Interviewer: What is the target?

Designer: The UPF0102 protein DHV25_02335, from the Parcubacteria group. Every structure and outcome here is a computed prediction, not an assay result.

Interviewer: The target sequence, possibly a single domain, is: MRLATRSASLPTCETYYQALGRIGERIAFDFVRQHGYEVVDQHVTAREGELDLIALDQGEFVFIEVKTRRSRLFGEPEYALTPFKLQRIRRAIAKYVQRHGIINQPYRLDCICIVISHFRSDVRHYIGCG

Our 72-residue starting minibinder is: MSIYDLLTPEQRKLVDMTPEEFFEYIKNNPELKEVVANPKKISKLSEEKAILFAIIIMNFRDRYPEEYAKLQ

Co-folded model of the target and the binder:
């Protein structure tokens, strides 16, 4: 019996913003690996929500929300998540932890914020933002 | 790290076009022309092509906003 591996064809993008998000996720993937993290999963979709990036940092599971923008937002910190979004992320994390049996291991939620302008990207990593 | 680092050398040439080069390129590339005219059509593209087209359009729009507006 042959089980599906990680898909050879990724889902198509529906809008500019989805394409922008995919660019940001590729940048975040490279960033965390360059900083010594081992990426263990990405684009985990469940009924509860989507997990962008999942990595190991010296034995700690790090769930990473990737936010990608064309400019900085005024007012609120760029790493801020709405209560609704945070709740969905936390539910998805809980399901992932349960499904993969990592109940007694430390984990945290981080945010990677990327601003893309004129072929520049400014990457900021906020540890423990959730 | 730069978005430019994610592109092949061939793709990099597409994201630095002048307005004249951009206008000529879309005339010869119906898929990109359709996305410029109707951004929602990016959803019909493969992920890699959608990413490339988004980069081309965003970069041109950022550099030449008045020229881009003429295409809307």
């Amino acid at each position: 019996m042959r089980l599906a591996t990680r898909s050879a064809s990724l889902p198509t993008c529906e809008t500019y913003y989805q394409a922008l998000g995919r660019i940001g996720e590729r940048i975040a993937f490279d960033f965390v690996r360059q900083h010594g993290y081992e990426v263990v999963d990405q684009h985990v979709t469940a009924r509860e929500g989507e997990l962008d990036l999942i990595a190991l940092d010296q034995g700690e599971f790090v769930f990473i929300e990737v936010k990608t923008r064309r400019s900085r937002l005024f007012g609120e910190p760029e790493y801020a998540l709405t209560p609704f979004k945070l709740q969905r992320i936390r539910r998805a994390i809980a399901k992932y932890v349960q499904r993969h049996g990592i109940i007694n291991q430390p984990y945290r939620l981080d945010c990677i914020c990327i601003v893309i302008s004129h072929f520049r990207s400014d990457v900021r990593h906020y540890i423990g933002c959730g | 790290m730069s978005i430019y680092d994610l592109l092949t050398p061939e793709q990099r040439k597409l994201v630095d076009m002048t307005p004249e080069e951009f206008f000529e390129y879309i005339k010869n590339n119906p898929e990109l022309k359709e996305v410029v005219a109707n951004p929602k059509k990016i959803s019909k593209l493969s992920e890699e092509k959608a990413i490339l087209f988004a980069i081309i359009i965003m970069n041109f729009r950022d550099r030449y906003p008045e020229e881009y507006a003429k295409l809307q």

Where is the site?

Designer: It covers the target's loop from Ala8 to Thr12, the helical stretch from Cys13 to Asp30, and nearby residues including Arg70, Ile116 and Phe119 to Ser121.

Interviewer: The starting binder has no reliable pose to read contacts from. Might a Y4M, P39V and E47Y variant bind more poorly?

Designer: Yes, poorer binding is expected. Its placement stays uncertain, so contacts offer no explanation.

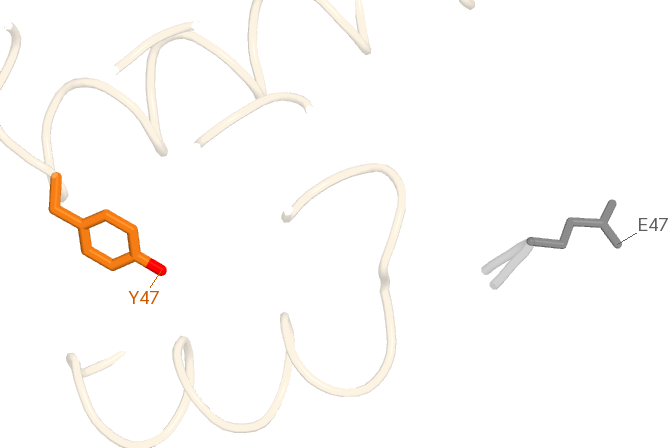
E47Y with the old binder overlaid and no target residue nearby; close-ups show old side chains gray, new ones orange and target residues blue. These views use one predicted model apiece and draw its polar contacts as dashes; some don't hold up in repeat predictions, and the text doesn't count them.

Interviewer: Would S2N, in the binder's opening loop, be a gain or a loss?

Designer: A predicted gain, making it the running best. A pose emerges with Asn2 grazing the target's Phe119, though so light a contact hardly explains it.

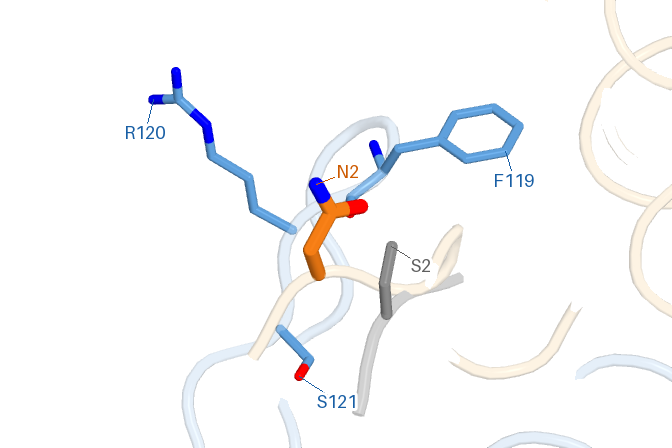
S2N with target Phe119, Arg120 and Ser121.

Interviewer: Binder Lys33, in helix 3, has no lasting target contact. With K33Q, do we lose affinity?

Designer: No, we gain a great deal in the prediction, and keep the mutation. Gln33 has no lasting contact either, but binder Ile3 now meets target Ile27, and binder Tyr68 engages target Thr12 and Tyr16. The effect seems indirect, perhaps from removing a positive charge opposite an arginine-rich site.

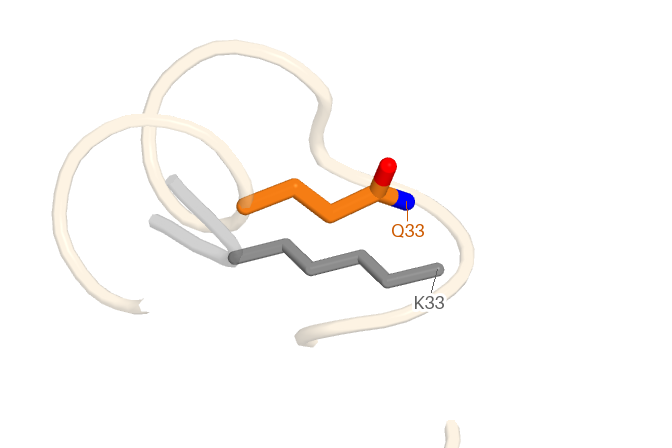
K33Q with the old binder overlaid and no target residue close enough to draw.

Interviewer: Binder Ile3 touches target Ile27, Ile116 and Phe119; Val36, the target's Ser9 to Pro11; and Tyr68, its Pro11, Thr12 and Tyr16. Estimate whether I3V, V36A and Y68F improve, impair or maintain binding.

Designer: They likely improve it, and all carry forward. Val3 retains a backbone hydrogen bond to target Phe119, Ala36 keeps the same neighbours, and Phe68 keeps its packing while giving up a hydrogen bond to target Thr12. Smaller groups may fit more snugly, but no single mutation can take credit.

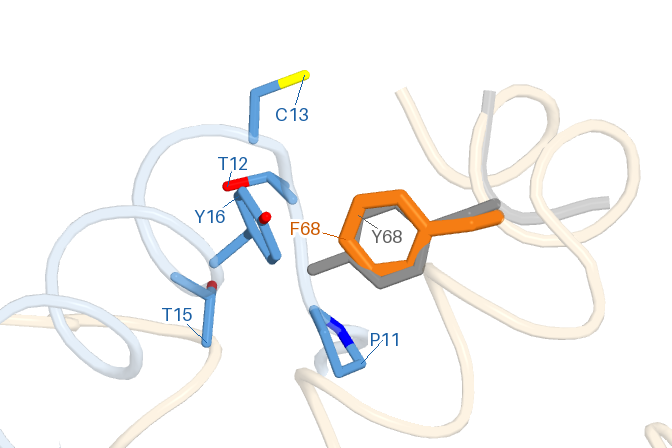
Y68F with target Pro11, Thr12, Cys13, Thr15 and Tyr16.

Interviewer: Binder Met1 pairs backbones with target Ser121, Glu47 forms salt bridges with target Arg22 and Arg26, and Gln72 hydrogen-bonds to target Cys13. Might M1T, E47Y and Q72L bind more poorly?

Designer: Yes, far poorer binding is expected. Thr1 keeps the pairing, but Tyr47 merely leans on target Arg26, and Leu72 loses the hydrogen bond. Those missing polar interactions are plausible causes.

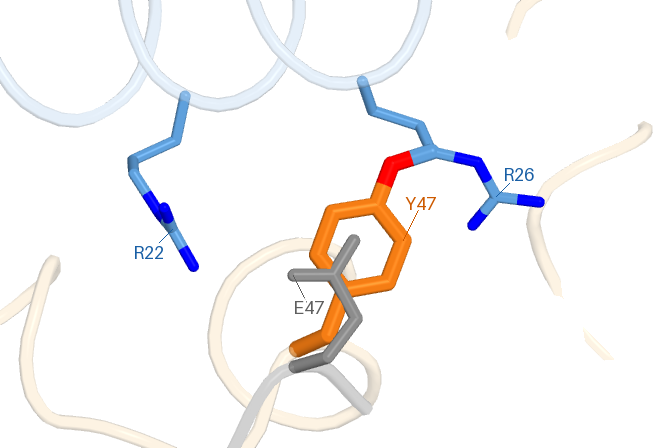
E47Y with target Arg22 and Arg26.

Interviewer: Binder Asn2 and Ala50 brush target Phe119 and Arg22 respectively, while Asp62 pairs with target Arg70. Would N2L, A50L and D62E be a gain or a loss?

Designer: A large predicted loss. The leucines reach target Arg120 and Arg22, and Glu62 keeps its salt bridge, but binder Glu47 loses its bridge to Arg22. Leu50 may crowd that arginine.

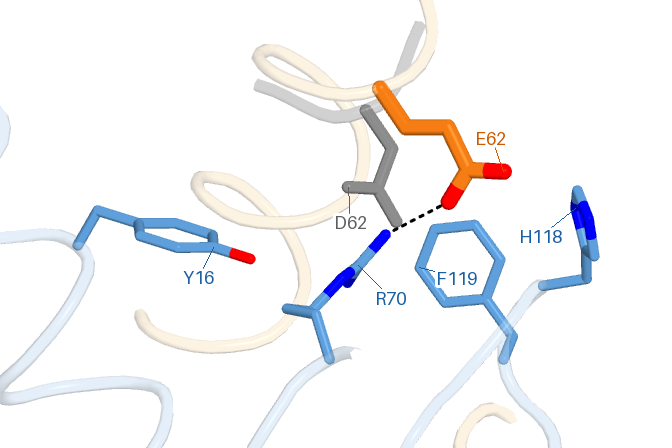
D62E with target Tyr16, Arg70, His118 and Phe119.

Interviewer: Binder Leu6 rests against target Arg26, while Lys27 grazes and Gln33 touches target Ala8. With L6Y, K27R and Q33E, do we lose affinity?

Designer: Yes, predicted affinity falls sharply. Tyr6 finds target Arg2, Ile23, Ile27 and Asp30, but Arg27 and Glu33 hold nothing steadily. The pose shifts, breaking backbone bonds to target Phe119 and Ser121, which may outweigh the new contacts.

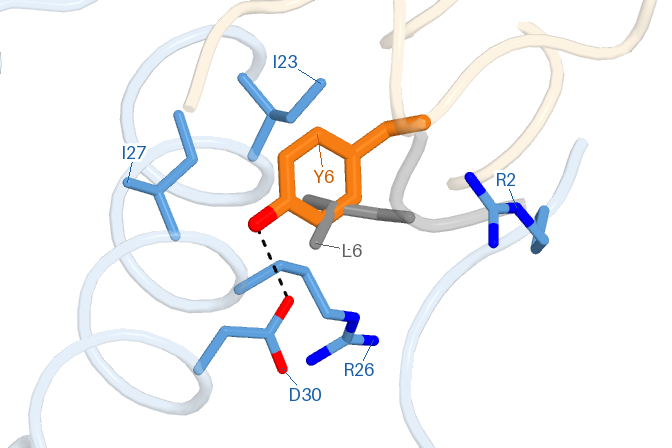
L6Y with target Arg2, Ile23, Arg26, Ile27 and Asp30.

Interviewer: Binder Ala36 sits against target Ser9, Leu10 and Pro11. Estimate what A36D does to binding.

Designer: It likely impairs it severely. Asp36 hydrogen-bonds to target Ser9 but loses Pro11, and binder Ile26 leaves that loop. A charge probably suits this largely nonpolar patch badly.

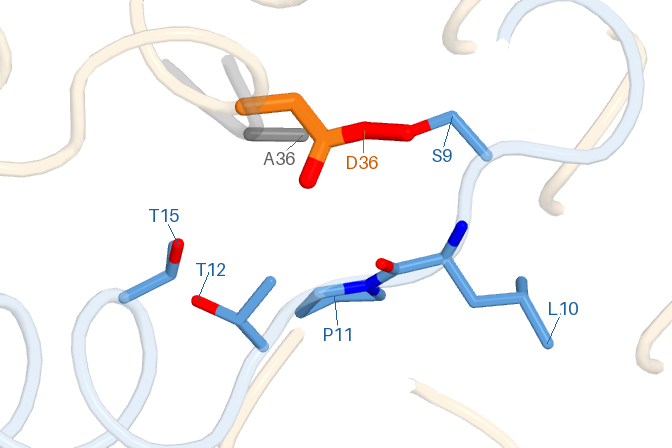
A36D with target Ser9, Leu10, Pro11, Thr12 and Thr15.

Interviewer: Binder Lys40 skims target Gln18. In helix 5, Ile51 contacts target Arg22 and Arg26, and Ala54 target Ala19 and Ile23. Might K40R, I51L and A54L bind more poorly?

Designer: Yes, much poorer binding is expected, with no dependable pose. Leu54 may be too bulky where the helices meet, though it isn't isolated here.

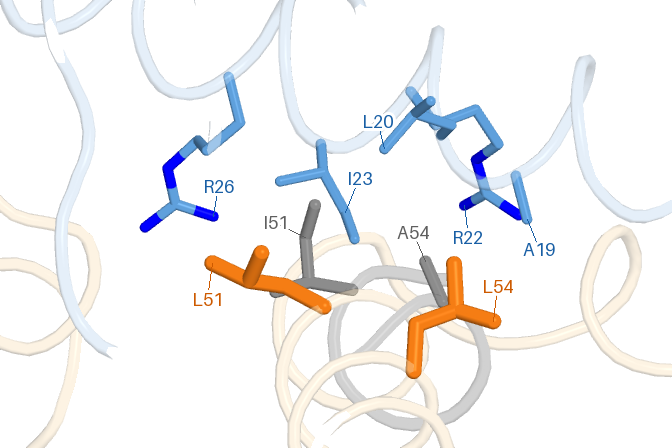
I51L and A54L with target Ala19, Leu20, Arg22, Ile23 and Arg26.

Interviewer: Binder Leu6 contacts target Arg26, Val35 grazes target Thr15, and Ile57 meets target Ala19. Would L6A, V35Q and I57M be a gain or a loss?

Designer: A heavy predicted loss, and the pose becomes uncertain. Three branched hydrophobic side chains go at once, possibly weakening the interface or the binder's own fold.

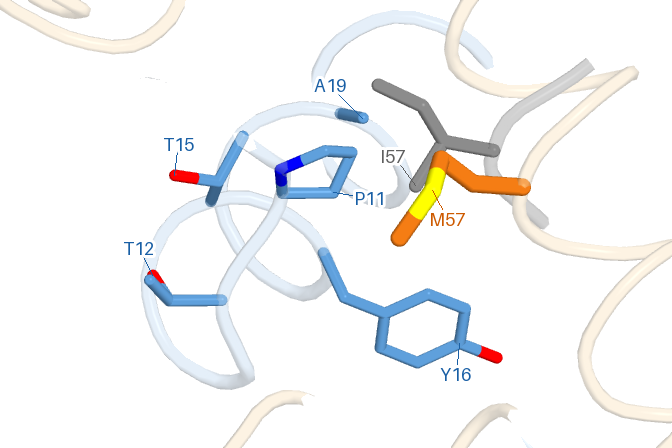
I57M with target Pro11, Thr12, Thr15, Tyr16 and Ala19.

Interviewer: Binder Phe68, in helix 6, lies against target Pro11, Thr12 and Tyr16. With F68Q, do we lose affinity?

Designer: Yes, modelled affinity drops steeply. Gln68 hydrogen-bonds to the backbone of target Pro11, but the packing disappears, as does binder Gln72's bond to target Cys13. One polar bond apparently cannot replace the ring.

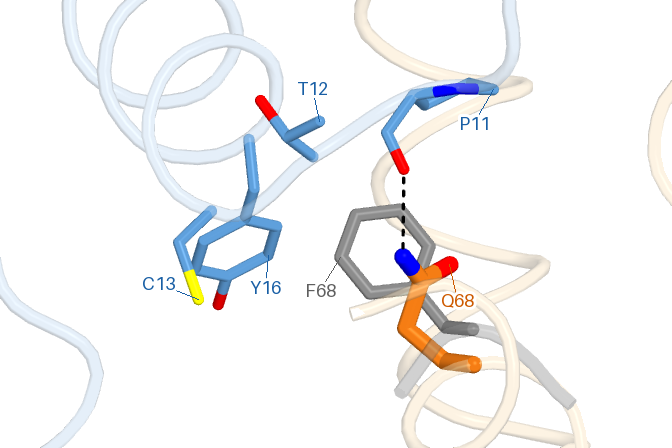
F68Q with target Pro11, Thr12, Cys13 and Tyr16.

Interviewer: Binder Ala50 only just reaches target Arg22. Estimate the effect of A50Q.

Designer: It likely impairs binding. Gln50 hydrogen-bonds to that arginine, but binder Ile57 loses target Ala19, and binder Gln33 loses target Ala8. The longer side chain may nudge the partners apart.

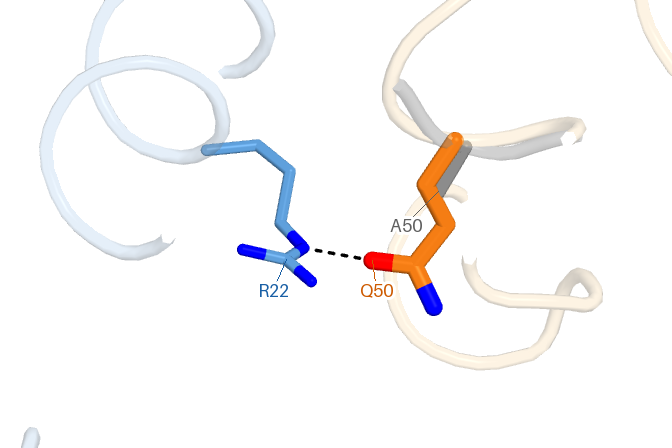
A50Q with target Arg22.

Interviewer: Back to binder Phe68, against target Pro11, Thr12 and Tyr16. Might F68H bind more poorly?

Designer: Yes, poorer binding is expected, though less drastically than with glutamine. His68 contacts target Cys13 instead. A smaller, more polar ring seems only a partial substitute.

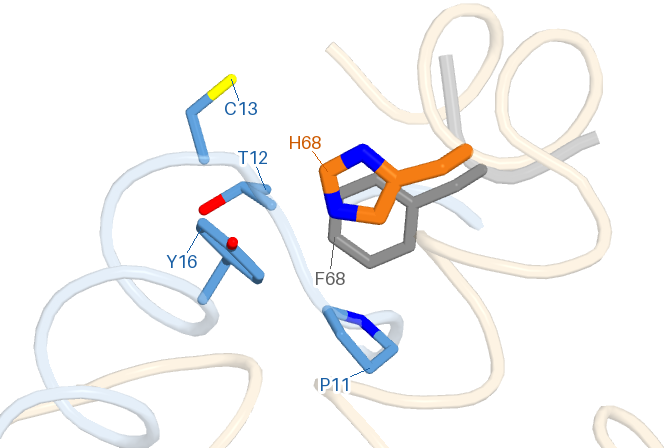
F68H with target Pro11, Thr12, Cys13 and Tyr16.

Interviewer: Binder Asn2 lightly touches target Phe119. Would N2T be a gain or a loss?

Designer: A large predicted loss, leaving no trustworthy pose. Since serine also fares worse here, asparagine may favor a backbone shape that lets its neighbours pair with the target.

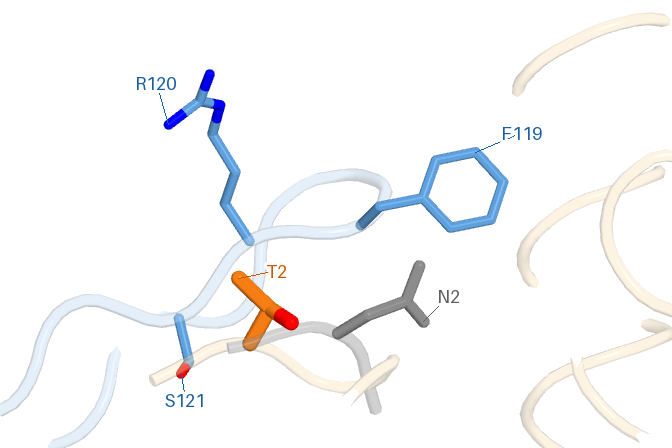
N2T with target Phe119, Arg120 and Ser121.

Interviewer: Binder Tyr4 contacts target Phe119, Glu47 bridges target Arg22 and Arg26, and Ala54 meets target Ala19 and Ile23. With Y4L, E47D and A54G, do we lose affinity?

Designer: No, we are predicted to gain it, and this becomes the running best. Leu4 stays on target Phe119, Asp47 keeps both salt bridges, and Gly54 makes only faint contact. Binder Val15, Ile42 and Phe53 gain target Phe119, Gln18 and Thr15 respectively, while some other packing is lost. Less bulk may let the helices settle, but the contributions can't be separated.

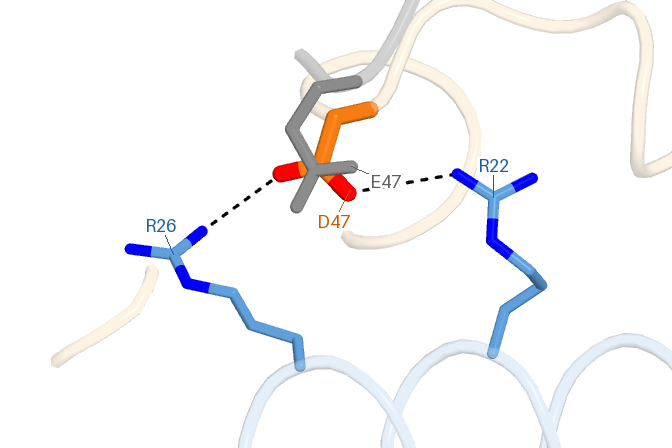
E47D with target Arg22 and Arg26.

Interviewer: Binder Leu45, in a loop, brushes target Arg22. Estimate what L45M does.

Designer: It likely maintains binding, so the running best stands. Met45 hydrogen-bonds to that arginine through its backbone, suggesting the side chain matters little.

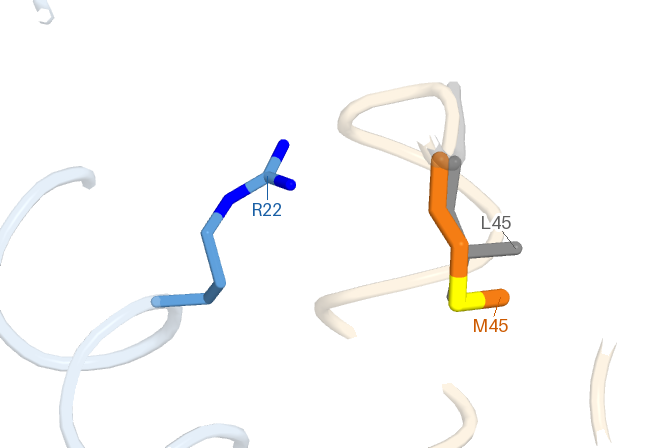
L45M with target Arg22.

Interviewer: Binder Ala50 now lies against target Arg22; Met58 against target Arg70, Ile116 and Phe119; and Gln72 bonds to target Cys13. Might A50M, M58Q and Q72E bind more poorly?

Designer: Yes, far poorer binding is expected. Met50 adds contact with target Ala19, but Gln58 trades target Ile116 and Phe119 for Tyr16, and Glu72 loses the hydrogen bond. Lost hydrophobic packing could contribute, as could either other change.

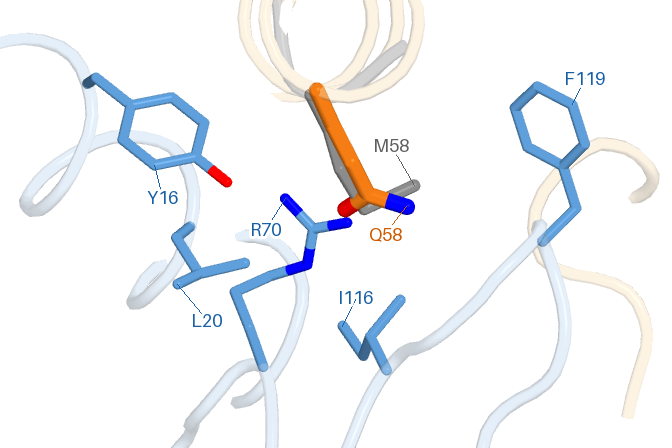
M58Q with target Tyr16, Leu20, Arg70, Ile116 and Phe119.

Interviewer: Which design is best overall?

Designer: The one carrying S2N, I3V, Y4L, K33Q, V36A, E47D, A54G and Y68F. It has a confident modelled interface and is predicted to bind far better than the start: MNVLDLLTPEQRKLVDMTPEEFFEYIKNNPELQEVAANPKKISKLSDEKAILFGIIIMNFRDRYPEEFAKLQ

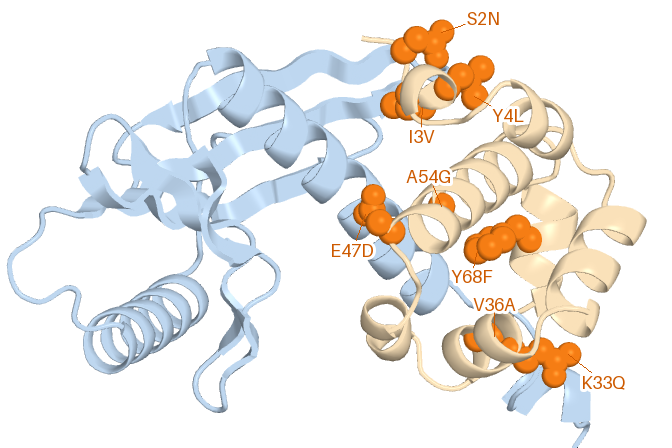
The final complex, target pale blue and binder pale orange, with side chains differing from the start as orange spheres.

Interviewer: What does this target want from a binder?

Designer: The predictions favor backbone pairing from binder residues 1 and 3 to target Ser121 and Phe119, with asparagine between them. They favor hydrophobic side chains at binder positions 3, 4 and 58 around target Phe119, and acids at 47 and 62, the first facing target Arg22 and Arg26, the second Arg70.

Near the target's loop, they favor binder Ala36, Phe68 and Gln72, whose hydrogen bond reaches target Cys13. Neutral glutamine suits binder position 33, and small residues seem best at 50 and 54, though the evidence for 54 comes only from combined mutations. They argue against charge at 36, polar replacements for Phe68, threonine at 2, and trading close packing for a single hydrogen bond.